The starting design was a 74-residue helical minibinder that lay with its third and fourth helices against a bacterial DNA repair enzyme, the very short patch repair endonuclease. All the structures and binding outcomes described here were predicted by computation, and none was measured.

Target sequence: MKNSPVPEPRDPLTPQQRSERMSRIRSRDTKPEMCIRRLVHGMGYRYRLHRRGVPGTPDLVFSSRKKVIFVHGCFWHLHGCTHYKMPQTRREFWLKKLEANVQRDQRVLLELANLGWESLVIWECELRDVASLRNRIVDFLGSASKKRDTGKK

Starting binder sequence: EPLSFEEVARRLREIADEVPPEEQPAAIQELAKDADLLPSLYLKRAANDLKQSGESAREVVEMIARRIEQLARE

In silico complex, binder last:
């Protein structure tokens, strides 16, 4: 599988190529989840992109904390903010797609809760206020260090 | 008959003002049963969002109420 993308990095199977791999496996046009992944990583948290047995394909999975983060596009998931307008043509088509998304999102969150997972949803429009996002992430995840802080004597 | 968009928005704000926070998601789900499809989807989304950590319930309610009023003009 060869690509010479610019600025497209490769799929992350190895350490230094993680950013390249994430770019190739990212859902096509969704930049917000990459921003959140970089933010969370820079804050010192470790996460996985996918975990067997975790429904809904969360954008970030924190297995040891049993927590997940979804990063939602505001139009596709009906956030209700002012960053988009509802299409004026083909409204029945759009409403059917949006209804399916809302129903799936609700079902996924219930399924995760039944399995003991906590979920946080971050909306694309919220990326404008990184300081607020950091606070919400810390409140949701807790301390970045999971182990005892005994690295030195 | 479904409630008008303006009446849905008014009742949503009443829930935020008068219903205890822990009961608001359920009250919004009940309101959604009386709304047209698109407002009901926004209400179901709002109820679900209020169960999530991090967002202010009042900010969520006000955002959704304004969107529903806007839809009435489209």
């Amino acid at each position: 599988m060869k690509n010479s993308p610019v600025p497209e990095p490769r799929d992350p199977l190895t350490p230094q190529q993680r950013s390249e791999r994430m770019s190739r496996i990212r859902s096509r046009d969704t930049k917000p989840e990459m921003c959140i992944r970089r933010l969370v990583h820079g804050m010192g948290y470790r996460y996985r992109l996918h975990r067997r047995g975790v429904p809904g394909t969360p954008d970030l999975v924190f297995s040891s904390r049993k927590k997940v983060i979804f990063v939602h596009g505001c139009f596709w998931h009906l956030h209700g903010c002012t960053h988009y307008k509802m299409p004026q043509t083909r409204r029945e088509f759009w409403l059917k797609k949006l209804e399916a998304n809302v129903q799936r999102d609700q079902r996924v969150l219930l399924e995760l809760a039944n399995l003991g997972w906590e979920s946080l949803v971050i909306w694309e429009c919220e990326l404008r206020d990184v300081a607020s996002l950091r606070n919400r992430i810390v409140d949701f995840l807790g301390s970045a260090s999971k182990k005892r802080d005994t690295g030195k004597k | 008959e479904p409630l008008s968009f303006e009446e849905v928005a008014r009742r949503l704000r009443e829930i935020a003002d008068e219903v205890p926070p822990e009961e608001q998601p359920a009250a919004i789900q009940e309101l959604a049963k009386d709304a047209d499809l698109l407002p009901s989807l926004y209400l179901k989304r709002a109820a679900n969002d209020l169960k999530q950590s991090g967002e202010s319930a009042r900010e969520v309610v006000e955002m959704i109420a304004r969107r529903i009023e806007q839809l009435a003009r489209e």

Helix 3 supplied most of the interface. Its L41, Y42 and R45 gathered around target L78, while L38 rested on target M86 and L95. From helix 4, M63 and R67 met the target loop running from H79 to Y84. Each variant was made from the best design so far, initially this one, and judged against it.

The first mutation, R45Y, replaced an arginine that formed a salt bridge with target D105, hydrogen-bonded to the backbone of H77 and lay against L78 and W123. Predicted binding was greatly reduced, and the model could not place the binder reliably. Tyrosine has neither the charge nor the flexible reach of arginine, which probably mattered in this partly acidic site.

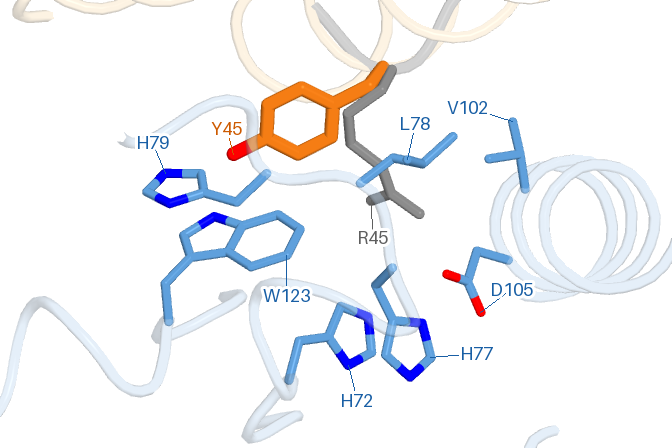
R45Y overlaid on the earlier pose, with the old side chain gray, the new one orange and target residues, including H77, L78, D105 and W123, blue. Here and below, any dashes link polar atoms that lie close in one sampled model; the description keeps to bonds found in a majority of the models.

R45Q changed the same arginine, together with E55P, which removed a loop glutamate lying near the like-charged target E126. The pair was expected to hurt badly, and no dependable complex emerged. Glutamine cannot form a salt bridge and proline restricts the backbone, so either could have been responsible.

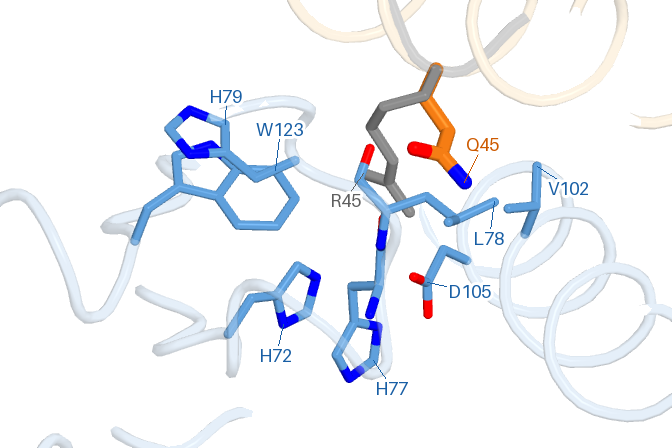
R45Q overlaid on the earlier pose, near target H77, L78, D105 and W123.

L37E and K44T altered helix 3, where L37 grazed target E99 and the backbone of K44 hydrogen-bonded to target Q106. This variant was far less likely to bind, by the model, and its position was uncertain. A new carboxylate beside E99 may have been repelled, although the mutations were not tested separately.

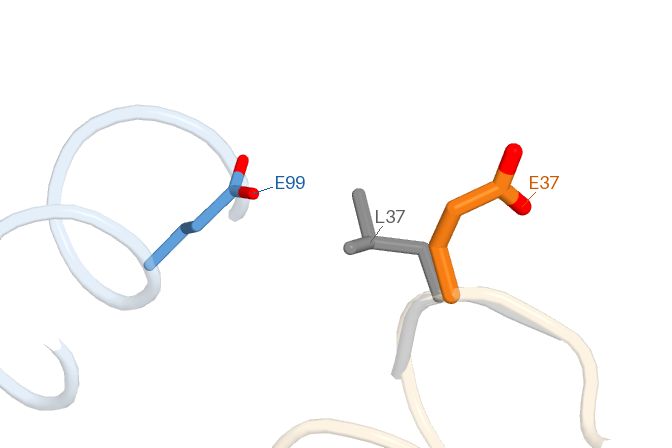
L37E overlaid on the earlier pose, beside target E99.

R67M was paired with E74K. R67 had touched target G80 and hydrogen-bonded to the backbones of C81 and Y84, while the binder's E74 formed a salt bridge with target R91. Predicted binding fell sharply, leaving no trustworthy arrangement. Methionine cannot donate those hydrogen bonds and lysine could repel R91, so both were plausible causes.

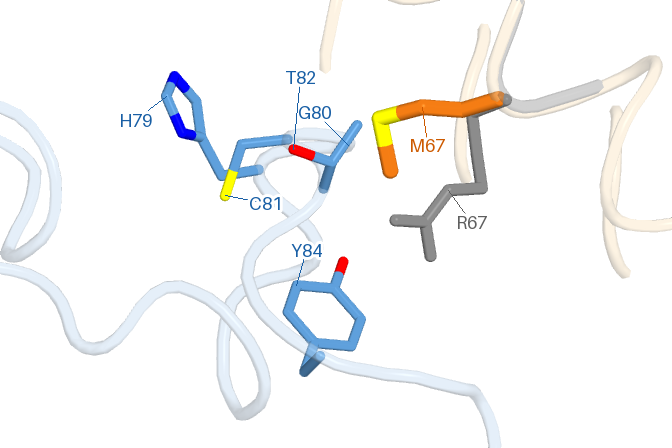
R67M overlaid on the earlier pose, near target G80, C81 and Y84.

E55Y put an aromatic ring in place of the glutamate near target E126. Predicted binding was essentially unchanged. The tyrosine lay against target W123 and hydrogen-bonded to it and to the backbone of V121, a reminder that added contacts need not improve a design.

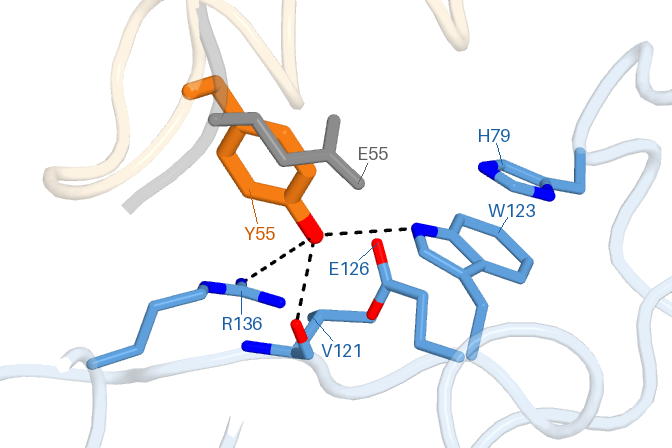
E55Y with target V121, W123 and E126.

G54Y enlarged a loop glycine that only brushed target R136. It was predicted to diminish binding severely, and the binder had no clear placement. The loop may have needed glycine's backbone freedom, or lacked room for a ring.

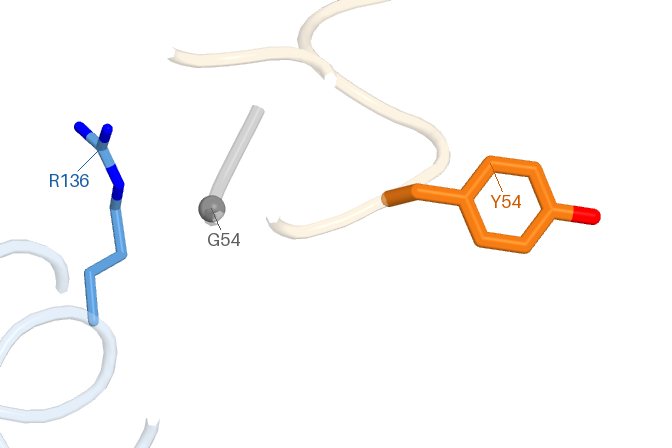
G54Y overlaid on the earlier pose, beside target R136.

S53E changed the neighboring serine, which lightly touched target L120, R136 and F140. Predicted binding was much reduced, again without a reliable complex. Although glutamate might have paired with R136, it was perhaps too long or too polar beside the leucine and phenylalanine.

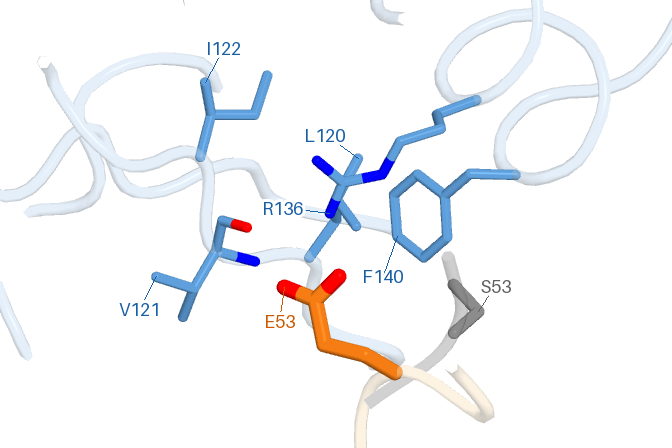
S53E overlaid on the earlier pose, near target L120, R136 and F140.

E55V exchanged the glutamate near target E126 for a small, branched hydrophobic residue. It was predicted to boost binding greatly, and this became the best design so far. Valine made no lasting target contact, but binder L37, L41 and Q52 gained contacts with target L95, L98 and V121, respectively, while binder M63 left target C81. Relief of charge repulsion may have contributed, yet tyrosine had also removed the charge without benefit, so valine perhaps favored a better loop shape as well.

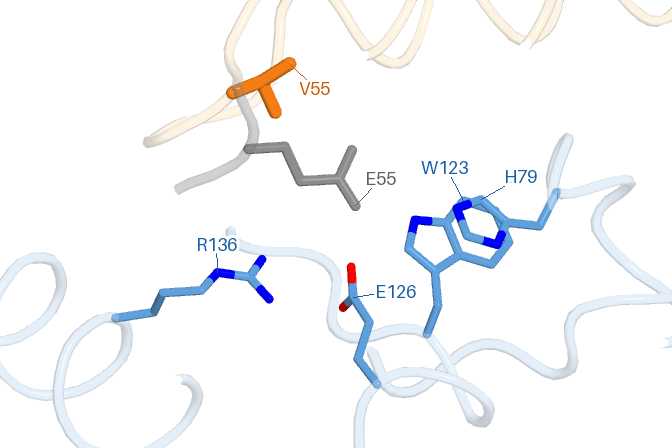
E55V with target W123, E126 and R136.

With V55 in place, M63Q altered the methionine resting on target H79 and G80. The mutation was expected to hurt. Glutamine kept the same partners, so the contacts alone did not explain the loss, though its polar amide may have suited that surface less well.

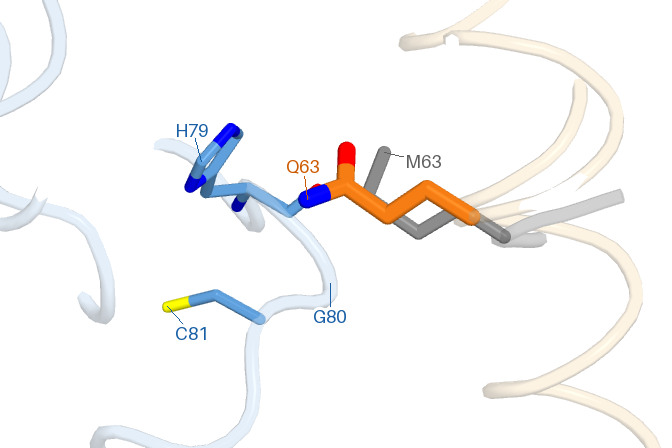
M63Q with target H79, G80 and C81.

L37P and I64L changed a leucine lying on target L95 and an isoleucine skimming target G80. Predicted binding stayed about the same. Both new residues touched those partners only faintly, and binder Q52 lost target V121. In possible compensation, binder L41 and R45 settled against target V102, and binder N48 hydrogen-bonded to target Q106.

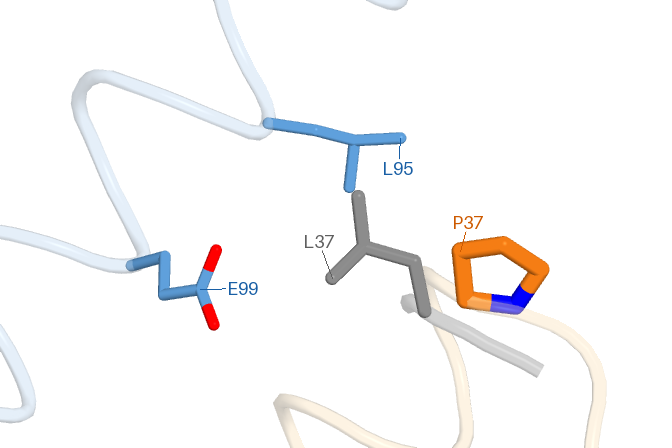
L37P with target L95 and E99.

Y42I removed a ring that covered target L78 and G80 and hydrogen-bonded to Y84. By the model, the variant was less likely to bind. Isoleucine retained only L78, and contacts shifted elsewhere, suggesting that tyrosine's reach and hydroxyl were useful here.

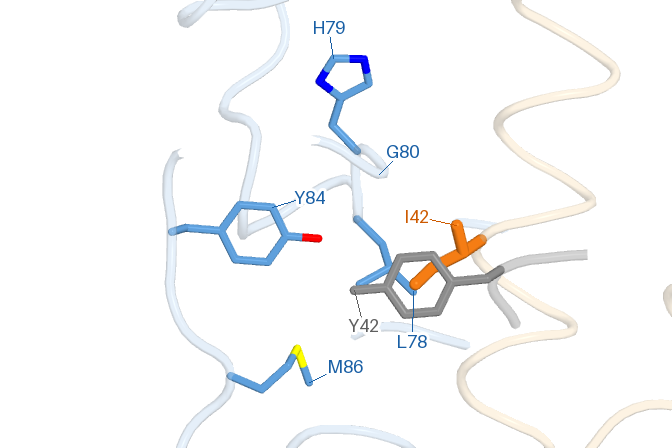
Y42I with target L78, G80 and Y84.

M63I substituted a branched side chain for the methionine on target H79 and G80. Predicted binding dropped steeply. Isoleucine reached only G80, and the binder also lost the Y42 hydrogen bond to target Y84 and the S53 contact with target F140. Taken with M63Q, this suggested a need for a side chain both flexible and nonpolar.

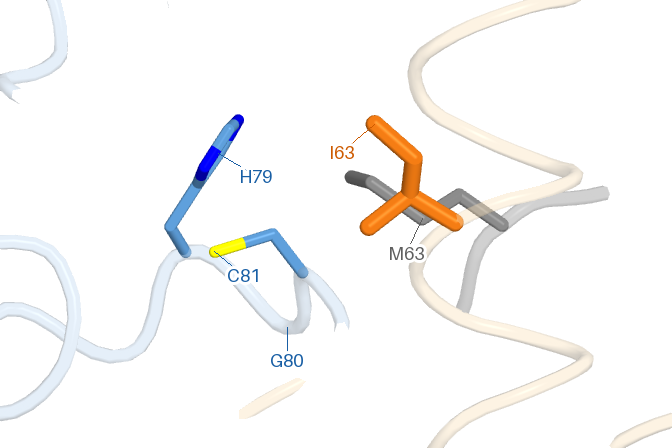
M63I with target H79, G80 and C81.

N48I came with V55K. N48 had hydrogen-bonded to the backbone of target V102 and leaned on Q106, whereas the binder's V55 had no consistent partner. Predicted binding was improved, and both mutations were carried forward. I48 packed against target V102 and Q106, while K55 formed a salt bridge with target E126 despite lying near the positive R136. Either the nonpolar packing or the charge pairing could have helped.

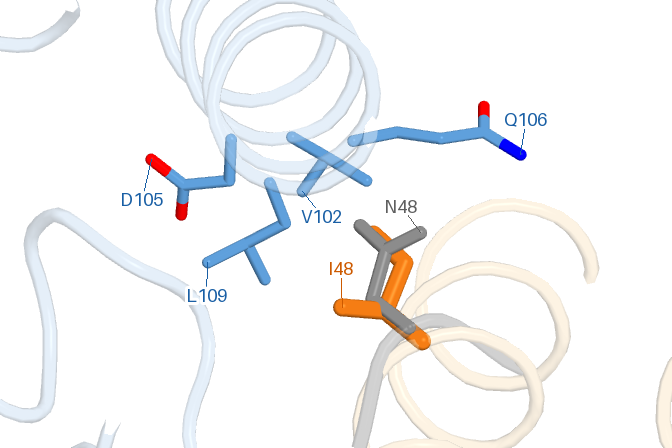
N48I with target V102, D105, Q106 and L109.

K55Y then replaced the lysine paired with target E126. The variant was about as likely to bind, by the model, and lysine stayed. Tyrosine lay against target W123 and R136, so the salt bridge was apparently either a minor contribution or replaceable by packing.

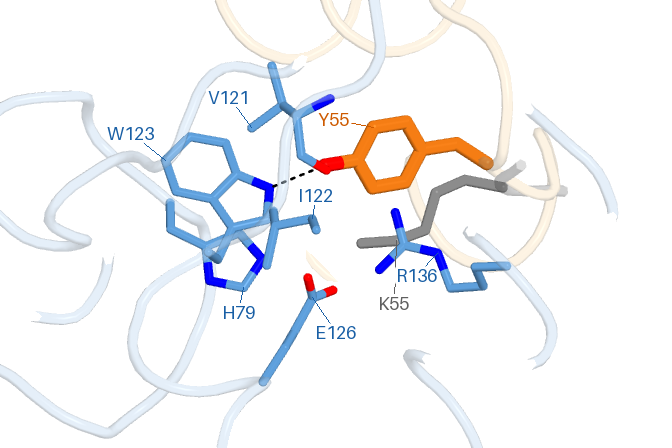
K55Y with target W123, E126 and R136.

Q29R and Q52T changed two loosely engaged glutamines, the first in helix 2 near target Q106 and the second in helix 3 near target L109 and the strand from S119 to V121. Together they were expected to help, giving a new best design so far. R29 lay against Q106 and hydrogen-bonded to it. T52 packed against L109 and V121 and made a backbone-to-backbone hydrogen bond with V121, while the backbone of binder S53 bonded to target R136. Both sites gained contacts, so neither mutation could take the credit alone.

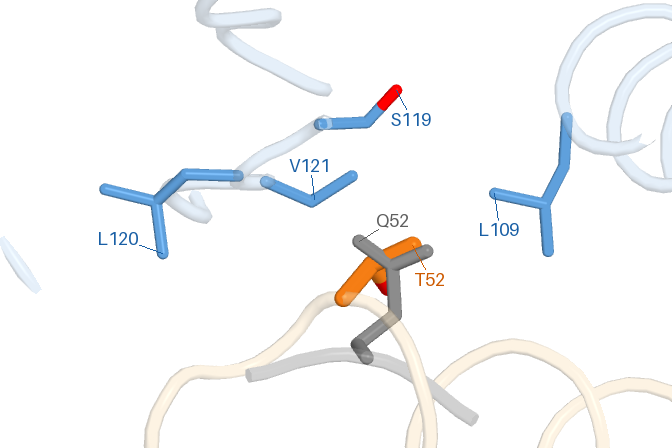
Q52T with target L109, S119, L120 and V121.

R29S and I64T replaced the arginine on target Q106 and the isoleucine grazing target G80. Predicted binding hardly moved, and the pair was not kept. Neither new residue held a target contact, which hinted that T52 had mattered more than R29 in the preceding gain.

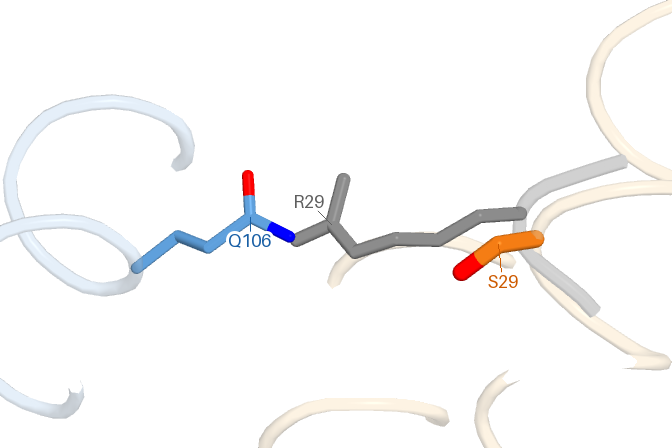
R29S beside target Q106.

L38F was combined with R45G. By now L38 only brushed target M86, R91 and L95, while binder R45 still engaged target H77, L78, D105 and W123. The combination was predicted to diminish binding greatly. Phenylalanine lay on M86 and L95, and binder D49 reached W123, but glycine merely skimmed target V102. Losing the arginine was the likelier cause, given the earlier result for R45Y.

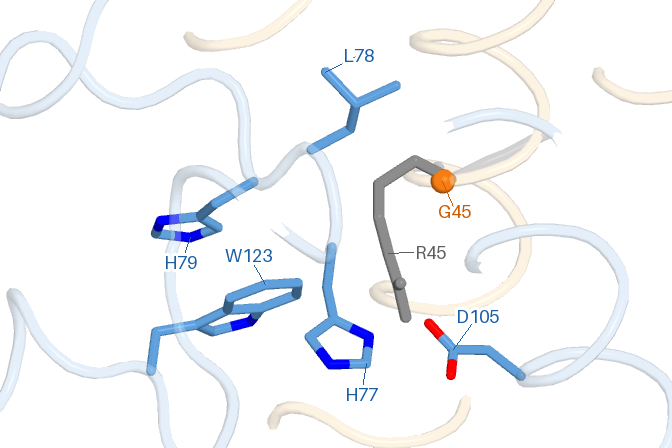
R45G with target H77, L78, D105 and W123.

R67W put a bulky ring in place of the arginine resting on target G80. Predicted binding was reduced. Tryptophan touched target G80 and T82, but the hydrogen bond from binder Y42 to target Y84 disappeared, perhaps because the ring disturbed the fit against that loop.

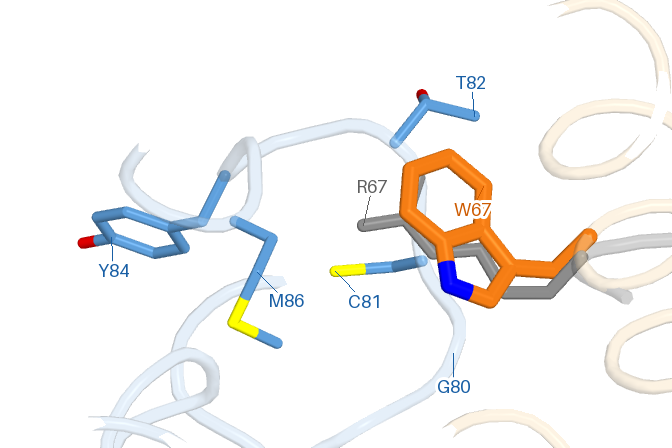
R67W with target G80, T82 and Y84.

The best design overall carried Q29R, N48I, Q52T and E55K, the last by way of valine. By the model, it was far more likely to bind than the starting design, and its interface was predicted with confidence.

Final binder sequence: EPLSFEEVARRLREIADEVPPEEQPAAIRELAKDADLLPSLYLKRAAIDLKTSGKSAREVVEMIARRIEQLARE

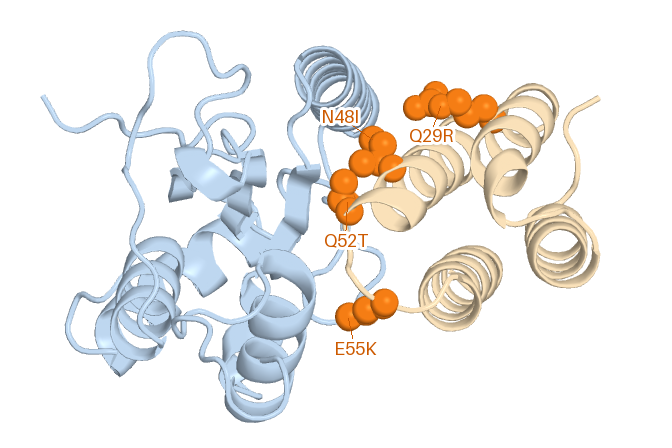
The whole final complex, with the target pale blue, the binder pale orange and side chains that differ from the start as orange spheres.

Against this target, the predictions favored an interface centered on helix 3. Arginine at binder position 45 supplied a charge for target D105, a hydrogen bond for H77 and packing for L78 and W123. Beside it, the binder's L41 and Y42 covered target L78, with the tyrosine also bonding to Y84. On helix 4, the preferred residues were a flexible, nonpolar methionine at 63 and arginine at 67, both facing the target loop around G80.

The predicted gains came from around this core. Isoleucine at 48 and threonine at 52 offered compact packing, although each arrived with another mutation. Position 55 did well with valine or, alongside I48, with lysine or tyrosine, and positions 29 and 64 appeared tolerant. The predictions argued against replacing binder R45, Y42, M63 or R67, against glutamate at 53 or a bulky ring at 54, and, less certainly, against an acidic residue at 37 facing target E99.